# Side-chain replacements in a minibinder against a Streptomycetaceae DUF4326 domain-containing protein

Target sequence (possibly one domain of the protein): MPTRIQRRRTRGWRAADTSTNPNGYVFVGRGSGYGNSWKIGDTGWTVLPGGWIDKRPHEPLTREQAIDSFRNARTHDVAFLRQIRKDLAGKDLLCWCPLDKACHADWLLEVANSPKPVEEYVDRSPKPDFPPGQTELDLYFHQPTLESL

Starting minibinder, 71 residues: NEEIYDNEDIESPDEFLMFMEEVLDARGKSMPPYSELRGKSPAELVRVFREKTGLSLEDIRAGINEVFSRP

Backbone model:
């Protein structure tokens, strides 16, 4: 079964010695197209379920909240969900995150390798019921269809 | 004739990117967009990082050595 691999800082460490997966491994950190731009401690805007940009002030993000924004920014985009399967299915996922901590790669593994149709991961949660001007309707995360990839 | 610094502890472009993520984070710099990194050889990646971040090859080398020195 595909799994997460933590890159170690130890000299001589090799991903190939750790990954026993015959399909290999893929880097999913920032710079890979699958990286999480939200970091622990961020105070910038976030993304709510359904893909809604939330510009309200908030406390510095926890790890789980940063992962939530990563996921929520993508679950309205079926083309990206299909790209996850094309690129990542069957592969171990390499990043820095400790294996005993939650990581955006956990969600990538699930989407890439689940027997469920990718369409079941689409989140159509309605716009939150906030006072006017506290959230923004946003289509910035819509991507071209799969035929455009 | 490659400008990439060969490092026996970094075997692939993907691993180079992992280390550069840490190098740039330590310096308050952003990773270039993945569209500029995708599919490039190690030598091409060094060139992209030098252009986008202003770091010299020596700065990149020192930064990577610092990542290995972290506990």

The target site consisted mainly of loops rich in positive charge, contributed by Arg7, Arg9, Arg11, Arg14, Arg30 and Lys39. Target Phe27, Leu94 and Cys95, on strands, formed a hydrophobic patch with Trp96, while Gly31, Ser32 and Gly33 offered a surface with little side-chain bulk. The binder met this site with helix 1, helix 3 and several loops.

All structures and binding outcomes described here were computed, and none was measured. Each trial was made from, and compared with, the best design so far, called the baseline. Replacements were always in the binder.

## Trial 1: Ile14, Trp19 and Asp68

Helix 1 received isoleucine in place of Asp14, which lay against target Phe27, and tryptophan in place of Phe19, which touched target Arg7 and Trp96. Helix 3 received aspartate in place of Phe68, which rested along target Arg9, Thr10 and Arg11. The variant ranked worse. It could not be docked with confidence, and no single replacement could be blamed.

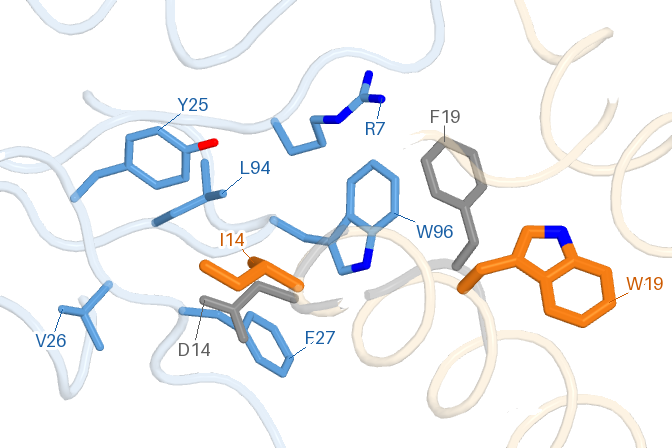
Ile14 and Trp19 overlaid on the baseline pose near target Arg7, Phe27 and Trp96, with old side chains gray, new ones orange and target residues blue. Here and below, any dashes link polar atoms that lie close in one sampled model; a bond that most other predictions lack is treated as absent in the text.

## Trial 2: Glu25

Glutamate was tried in place of Asp25, a helix 1 residue that formed salt bridges with target Arg30 and Lys39. The design was predicted to bind more weakly, and its placement was uncertain. Because the charge was unchanged, side-chain length probably mattered here.

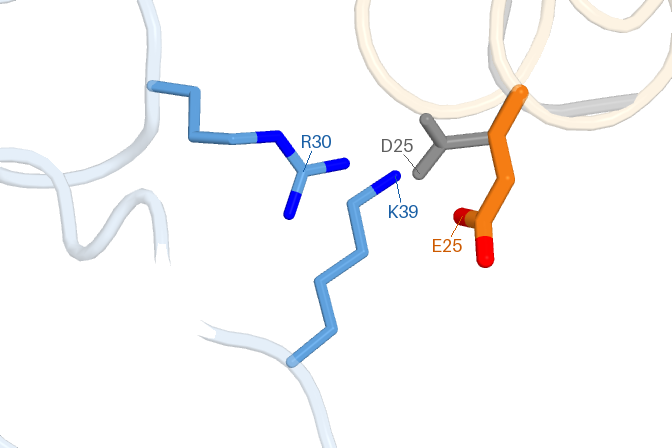
Glu25 overlaid on the baseline pose beside target Arg30 and Lys39.

## Trial 3: Trp15, Leu18 and Leu19

Helix 1 took tryptophan in place of Glu15 and leucine in place of both Met18 and Phe19. Glu15 had paired with target Arg7, Phe19 had touched target Arg7 and Trp96, and Met18 had nestled among target Arg7, Phe27, Leu94, Cys95 and Trp96. This combination came out far behind, with no reliable binding geometry. Removing a salt bridge while reshaping the hydrophobic contact may have been too disruptive.

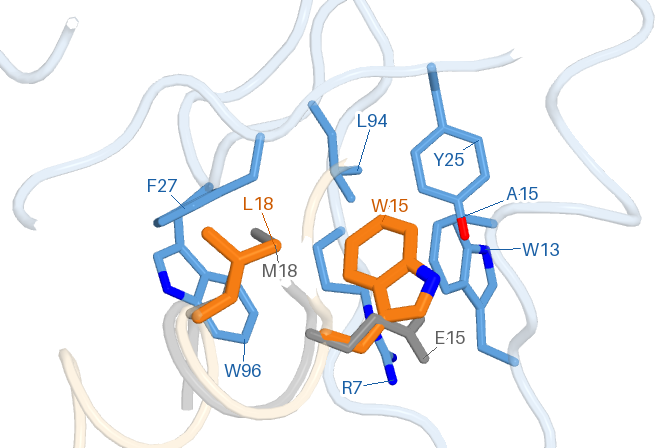
Leu18 and Trp15 overlaid on the baseline pose near target Arg7, Phe27 and Trp96.

## Trial 4: Phe22 and Phe25

Phenylalanine went in place of both Glu22 and Asp25 on helix 1. Glu22 had bridged to target Arg9 and leaned on Trp96, and Asp25 had paired with target Arg30 and Lys39. The result ranked far worse. No dependable complex emerged, plausibly because aromatic rings could not complement those positive charges as the acids had.

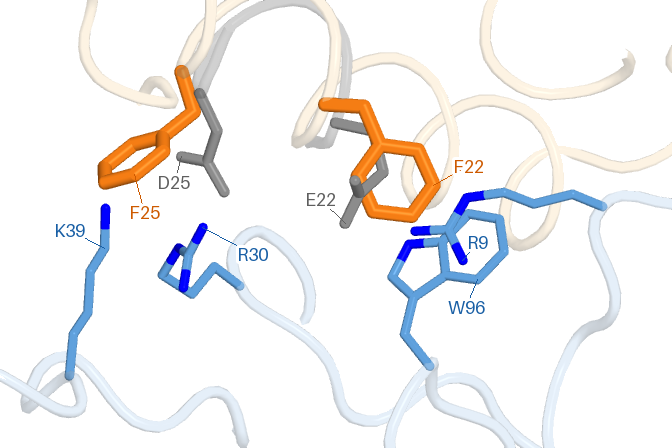
Phe22 and Phe25 overlaid on the baseline pose with target Arg9, Arg30, Lys39 and Trp96.

## Trial 5: Asp8

Aspartate was put in place of Glu8, a loop residue whose backbone hydrogen-bonded to target Arg14. The ranking was essentially unchanged, and Glu8 stayed. Aspartate made the same bond, as expected of a contact that did not involve the side chain.

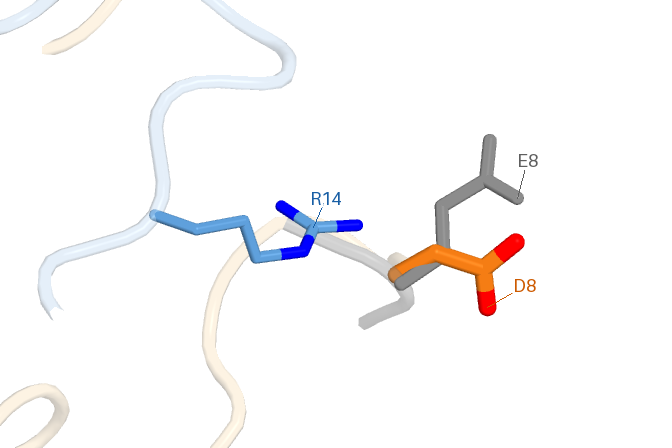
Aspartate in place of Glu8, beside target Arg14.

## Trial 6: Met37

This trial placed methionine in place of Leu37, a loop residue touching target Gly31. The two designs came out about level, so leucine was retained. Methionine had no consistent target contact, suggesting that the original one contributed little.

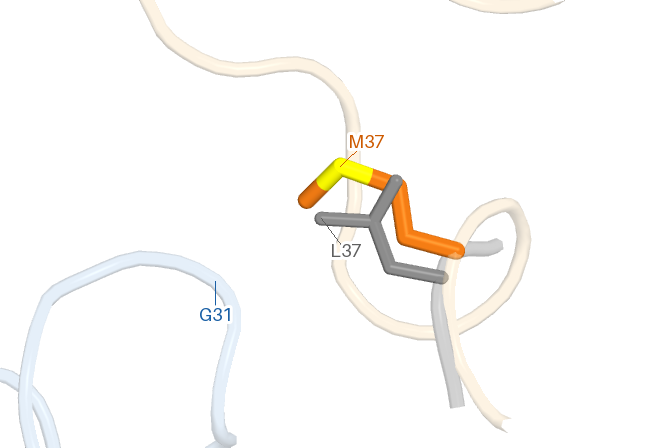
Methionine in place of Leu37, with target Gly31.

## Trial 7: Asp21

Helix 1 received aspartate in place of Glu21, which had engaged target Arg30 through packing, a salt bridge and a hydrogen bond to the arginine's backbone. The variant ranked far better and became the baseline.

Asp21 kept the packing and salt bridge but lacked the hydrogen bond. The salt bridges from binder Asp9 to target Arg14 and from binder Asp25 to target Arg30 also disappeared, as did the contact of binder Tyr34 with target Gly31. A shorter, less flexible acid may have suited the approach to Arg30, but the contacts alone did not explain the gain.

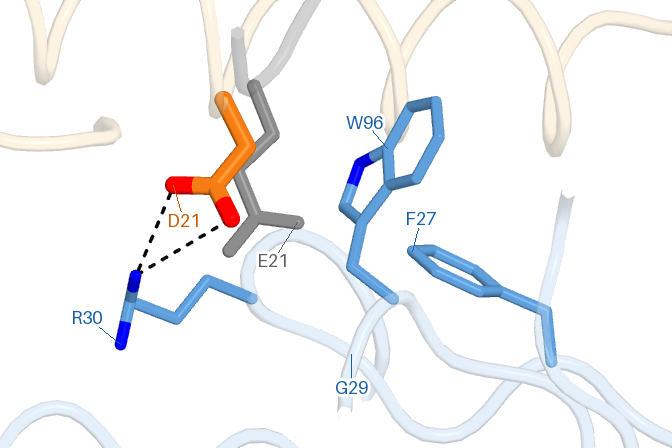
Aspartate in place of Glu21, with target Phe27, Gly29, Arg30 and Trp96.

## Trial 8: Tyr18, Leu19 and Leu21

Tyrosine in place of Met18 was combined with leucine in place of both Phe19 and Asp21. Met18 had filled the hydrophobic patch, Phe19 had touched target Arg7 and Trp96, and Asp21 had paired with target Arg30. Binding was predicted to be far weaker, and the binder's position was unresolved. Added bulk at the patch and the missing charge could both have contributed.

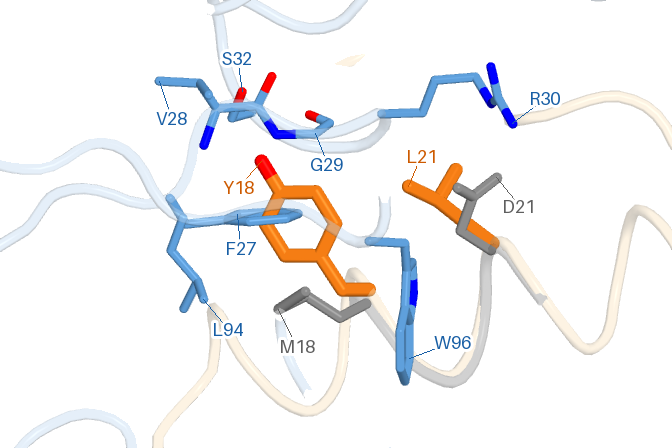
Tyr18 and Leu21 overlaid on the baseline pose near target Phe27, Arg30 and Trp96.

## Trial 9: Trp19

Tryptophan was tested alone in place of Phe19, the helix 1 ring against target Arg7 and Trp96. It came out behind. The larger ring kept both contacts and reached target Arg9, and binder Met31 gained contact with target Gly31. However, binder Val67 lost contact with target Trp96, so the indole may have disturbed neighbouring packing.

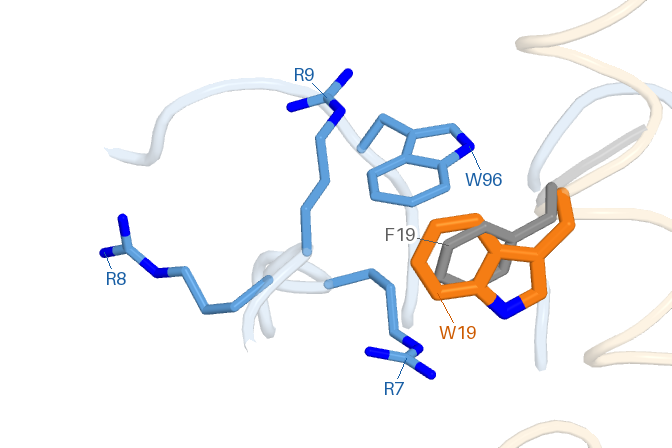
Tryptophan in place of Phe19, among target Arg7, Arg8, Arg9 and Trp96.

## Trial 10: Ile17 and Phe34

Isoleucine went in place of Leu17, which only grazed target Phe27, Arg30 and Gly31 from helix 1. Phenylalanine went in place of Tyr34, a loop residue against target Ser32, Gly33 and Thr145. The design was predicted to bind more tightly, and both replacements were carried forward.

Ile17 settled against target Phe27 and Gly31, while Phe34 still covered target Ser32 and Gly33. Binder Asp9 regained its salt bridge with target Arg14, and binder Met31 reached target Gly31. Isoleucine, branched nearer the backbone, may have fitted this surface more closely, although neither replacement was tested alone.

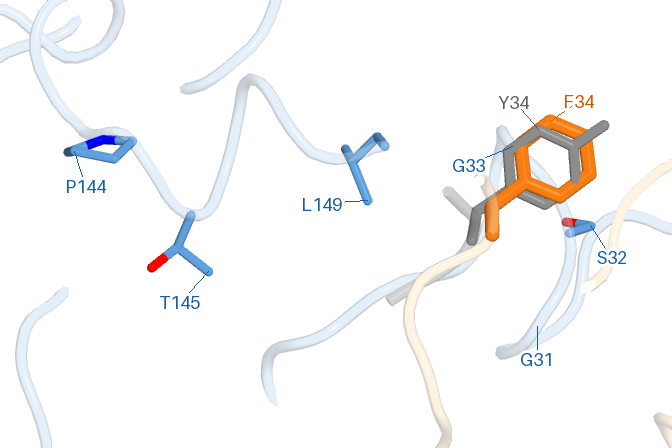
Phenylalanine in place of Tyr34, with target Gly31, Ser32, Gly33 and Thr145.

## Trial 11: Tyr18

The sole replacement was tyrosine in place of Met18, which contacted target Arg7, Phe27, Leu94, Cys95 and Trp96 and hydrogen-bonded to Trp96 through its backbone. The variant ranked far worse.

Tyr18 hydrogen-bonded to target Arg9 and lay against Arg9, Arg30 and Trp96, leaving the strand residues. Binder Ile17 lost target Phe27, binder Phe19 lost target Arg7, and the contacts of binder Glu11 and Asp14 changed. The rigid ring apparently could not fit where flexible methionine had.

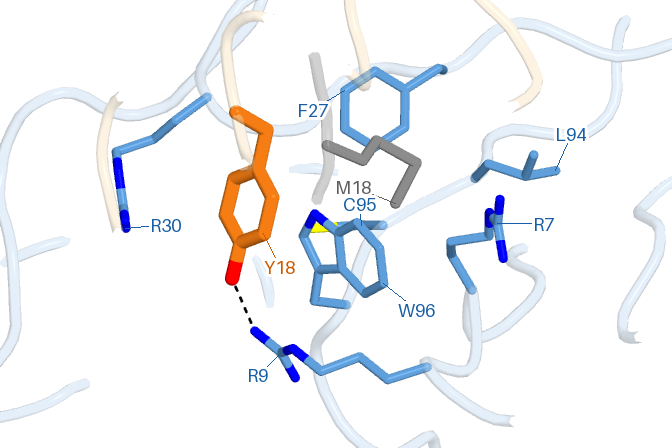
Tyrosine in place of Met18, with target Arg9, Phe27, Arg30, Leu94 and Trp96.

## Trial 12: Leu17 and Ala18

Leucine returned in place of Ile17, which touched target Phe27 and Gly31, and alanine went in place of Met18 at the hydrophobic patch. The pair came out far behind, without a trustworthy docking arrangement. Earlier baselines had tolerated Leu17, so the space left by alanine was the likelier cause.

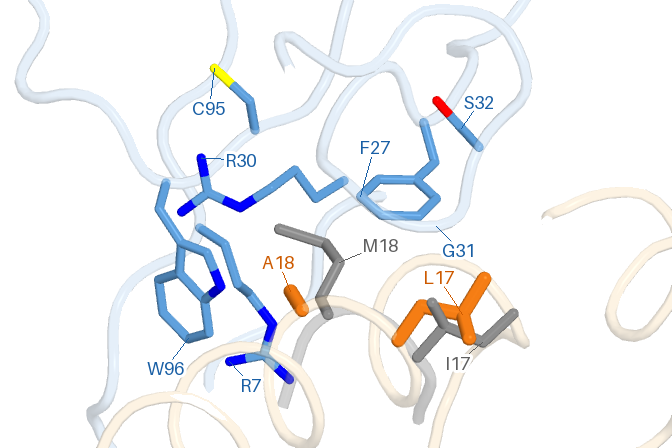
Ala18 and Leu17 overlaid on the baseline pose near target Phe27, Gly31, Cys95 and Trp96.

## Trial 13: Leu14, Gln15 and Gln22

Helix 1 took leucine in place of Asp14, beside target Phe27, and glutamine in place of Glu15 and Glu22, the respective partners of target Arg7 and Arg9. Much weaker binding was predicted, and the complex was poorly defined. Glutamine resembles glutamate but lacks its charge, so lost attraction to the arginines was a plausible reason, though Leu14 may have shared responsibility.

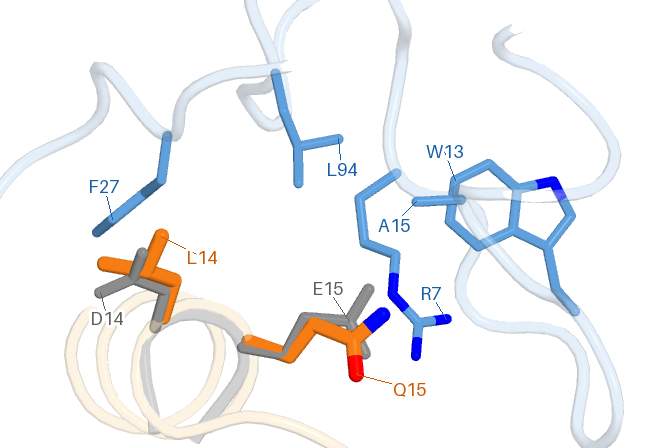
Gln15 and Leu14 overlaid on the baseline pose near target Arg7, Phe27 and Leu94.

## Trial 14: Thr11, Thr33 and Glu68

Threonine went in place of the loop residues Glu11 and Pro33, and glutamate in place of Phe68. Glu11 had paired with target Arg14, Pro33 had no regular partner, and Phe68 had covered target Arg9, Thr10 and Arg11. The design ranked far worse and could not be placed reliably. As in trial 1, an acid may have been a poor substitute for the ring at 68, but neither trial isolated that position.

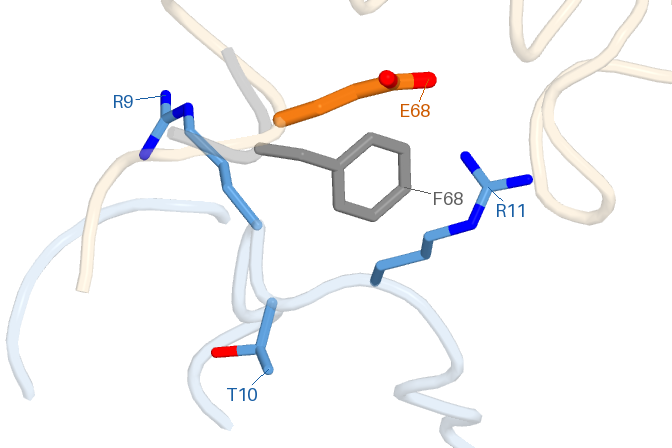
Glu68 overlaid on the baseline pose beside target Arg9, Thr10 and Arg11.

## Trial 15: Val18, Asp22 and Thr35

This variant carried valine in place of Met18 at the hydrophobic patch, aspartate in place of Glu22 beside target Arg9 and Trp96, and threonine in place of Ser35, a loop residue without lasting target contact. It fell far behind in the prediction, with no convincing binding mode. The shorter side chains at 18 and 22 may have failed to reach their partners.

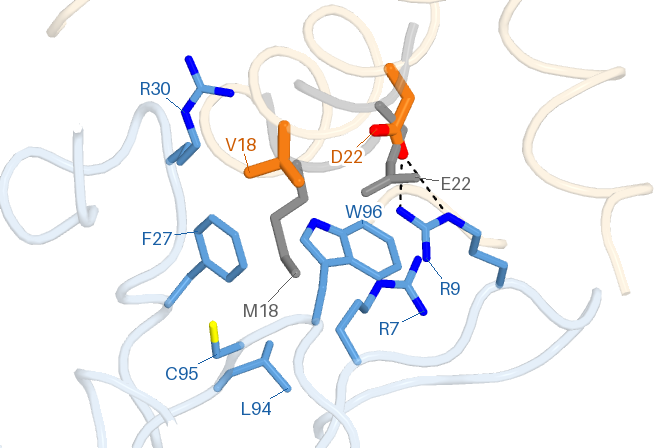
Val18 and Asp22 overlaid on the baseline pose near target Arg9, Phe27 and Trp96.

## Trial 16: Asp11

Aspartate was tried in place of Glu11, which lay against target Arg14 and formed a salt bridge with it. The variant ranked about the same and was not adopted. Asp11 kept only the salt bridge, and binder Asp9 lost its own to that arginine. New packing of binder Glu15 against target Arg7, and of binder Arg38 against target Glu147, may have compensated.

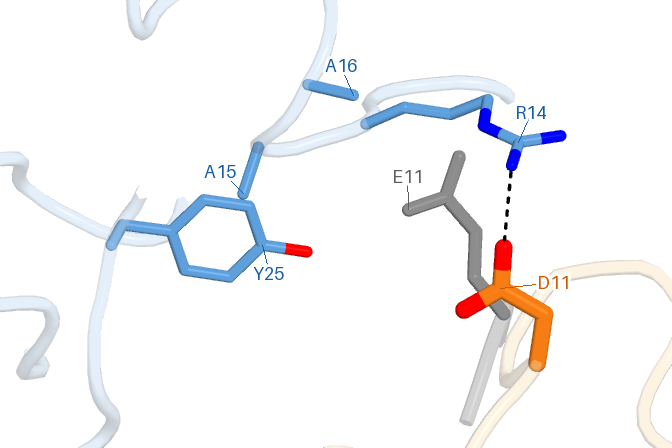
Aspartate in place of Glu11, with target Arg14, Ala15, Ala16 and Tyr25.

## Trial 17: Asp11, Asp15 and Leu29

Aspartate went in place of Glu11 and Glu15, which paired with target Arg14 and Arg7 respectively, and leucine in place of Lys29, a loop residue with no persistent target contact. The combination came out ahead and became the baseline.

Asp15 kept the salt bridge to target Arg7. Asp11 merely brushed target Arg14, which also lost its bridge to binder Asp9, and Leu29 scarcely reached target Lys39. These contacts did not explain the gain. Since Asp11 alone had made little difference, the shorter acid at 15 or the removal of a positive charge near target Lys39 may have helped.

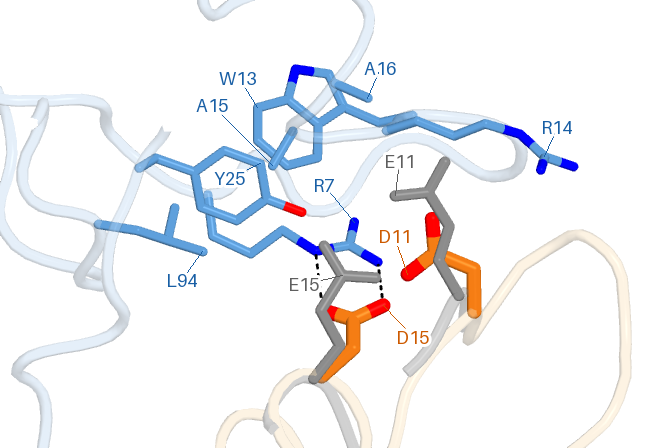
Aspartate in place of Glu11 and Glu15, with target Arg7, Trp13 and Arg14.

## Trial 18: Glu11 and Glu31

Glutamate was put in place of two loop residues: Asp11, at the fringe of target Arg14, and Met31, which lay against target Arg30 and Gly31. The design was predicted to bind far more weakly. Glu11 restored the salt bridge to target Arg14, but Glu31 hardly met target Arg30, and the binder shifted. The two acids at 11 had ranked alike in trial 16, so lost methionine packing was the more probable cause.

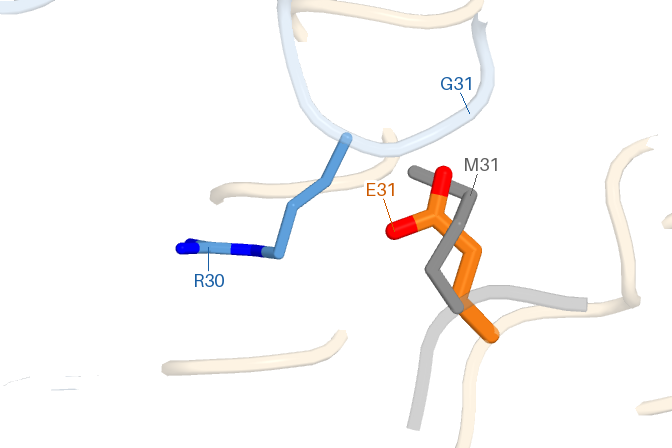
Glutamate in place of Met31, with target Arg30 and Gly31.

## The final design and the target's preferences

The best design was that of trial 17, which ranked far better than the start and had a confidently predicted interface. It differed from the start by Asp11, Asp15, Ile17, Asp21, Leu29 and Phe34.

Final sequence: NEEIYDNEDIDSPDDFIMFMDEVLDARGLSMPPFSELRGKSPAELVRVFREKTGLSLEDIRAGINEVFSRP

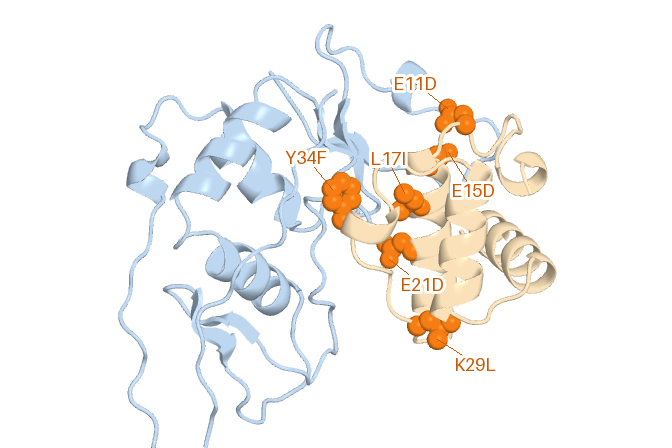
The whole final complex, with the target pale blue, the binder pale orange and side chains that differ from the start as orange spheres.

The predictions favored a closely fitted hydrophobic centre on binder helix 1. Flexible Met18 occupied the target patch of Phe27, Leu94, Cys95 and Trp96, flanked by binder Ile17 and Phe19. Around this centre they favored acids of particular lengths: Asp15 for target Arg7, Asp21 for target Arg30, Glu22 for target Arg9 and Asp25 for target Lys39. Single replacements supported aspartate over glutamate at 21 and 25, whereas either served at 8 and 11.

Farther out, the favored design held the target loop around Arg9 and Arg11 with polar contacts from Asp9 and Asn65 and nonpolar contacts from Val67 and Phe68. Binder Met31 and Phe34 covered the target stretch from Arg30 to Gly33.

The predictions argued against tyrosine at 18 and tryptophan at 19, and every variant lacking Met18 ranked far worse. On the less direct evidence of combined replacements, they also disfavored neutralizing the helix 1 acids or putting acids in place of Met31 and Phe68. Even on this arginine-rich surface, they favored keeping nonpolar side chains where those already lay against the target.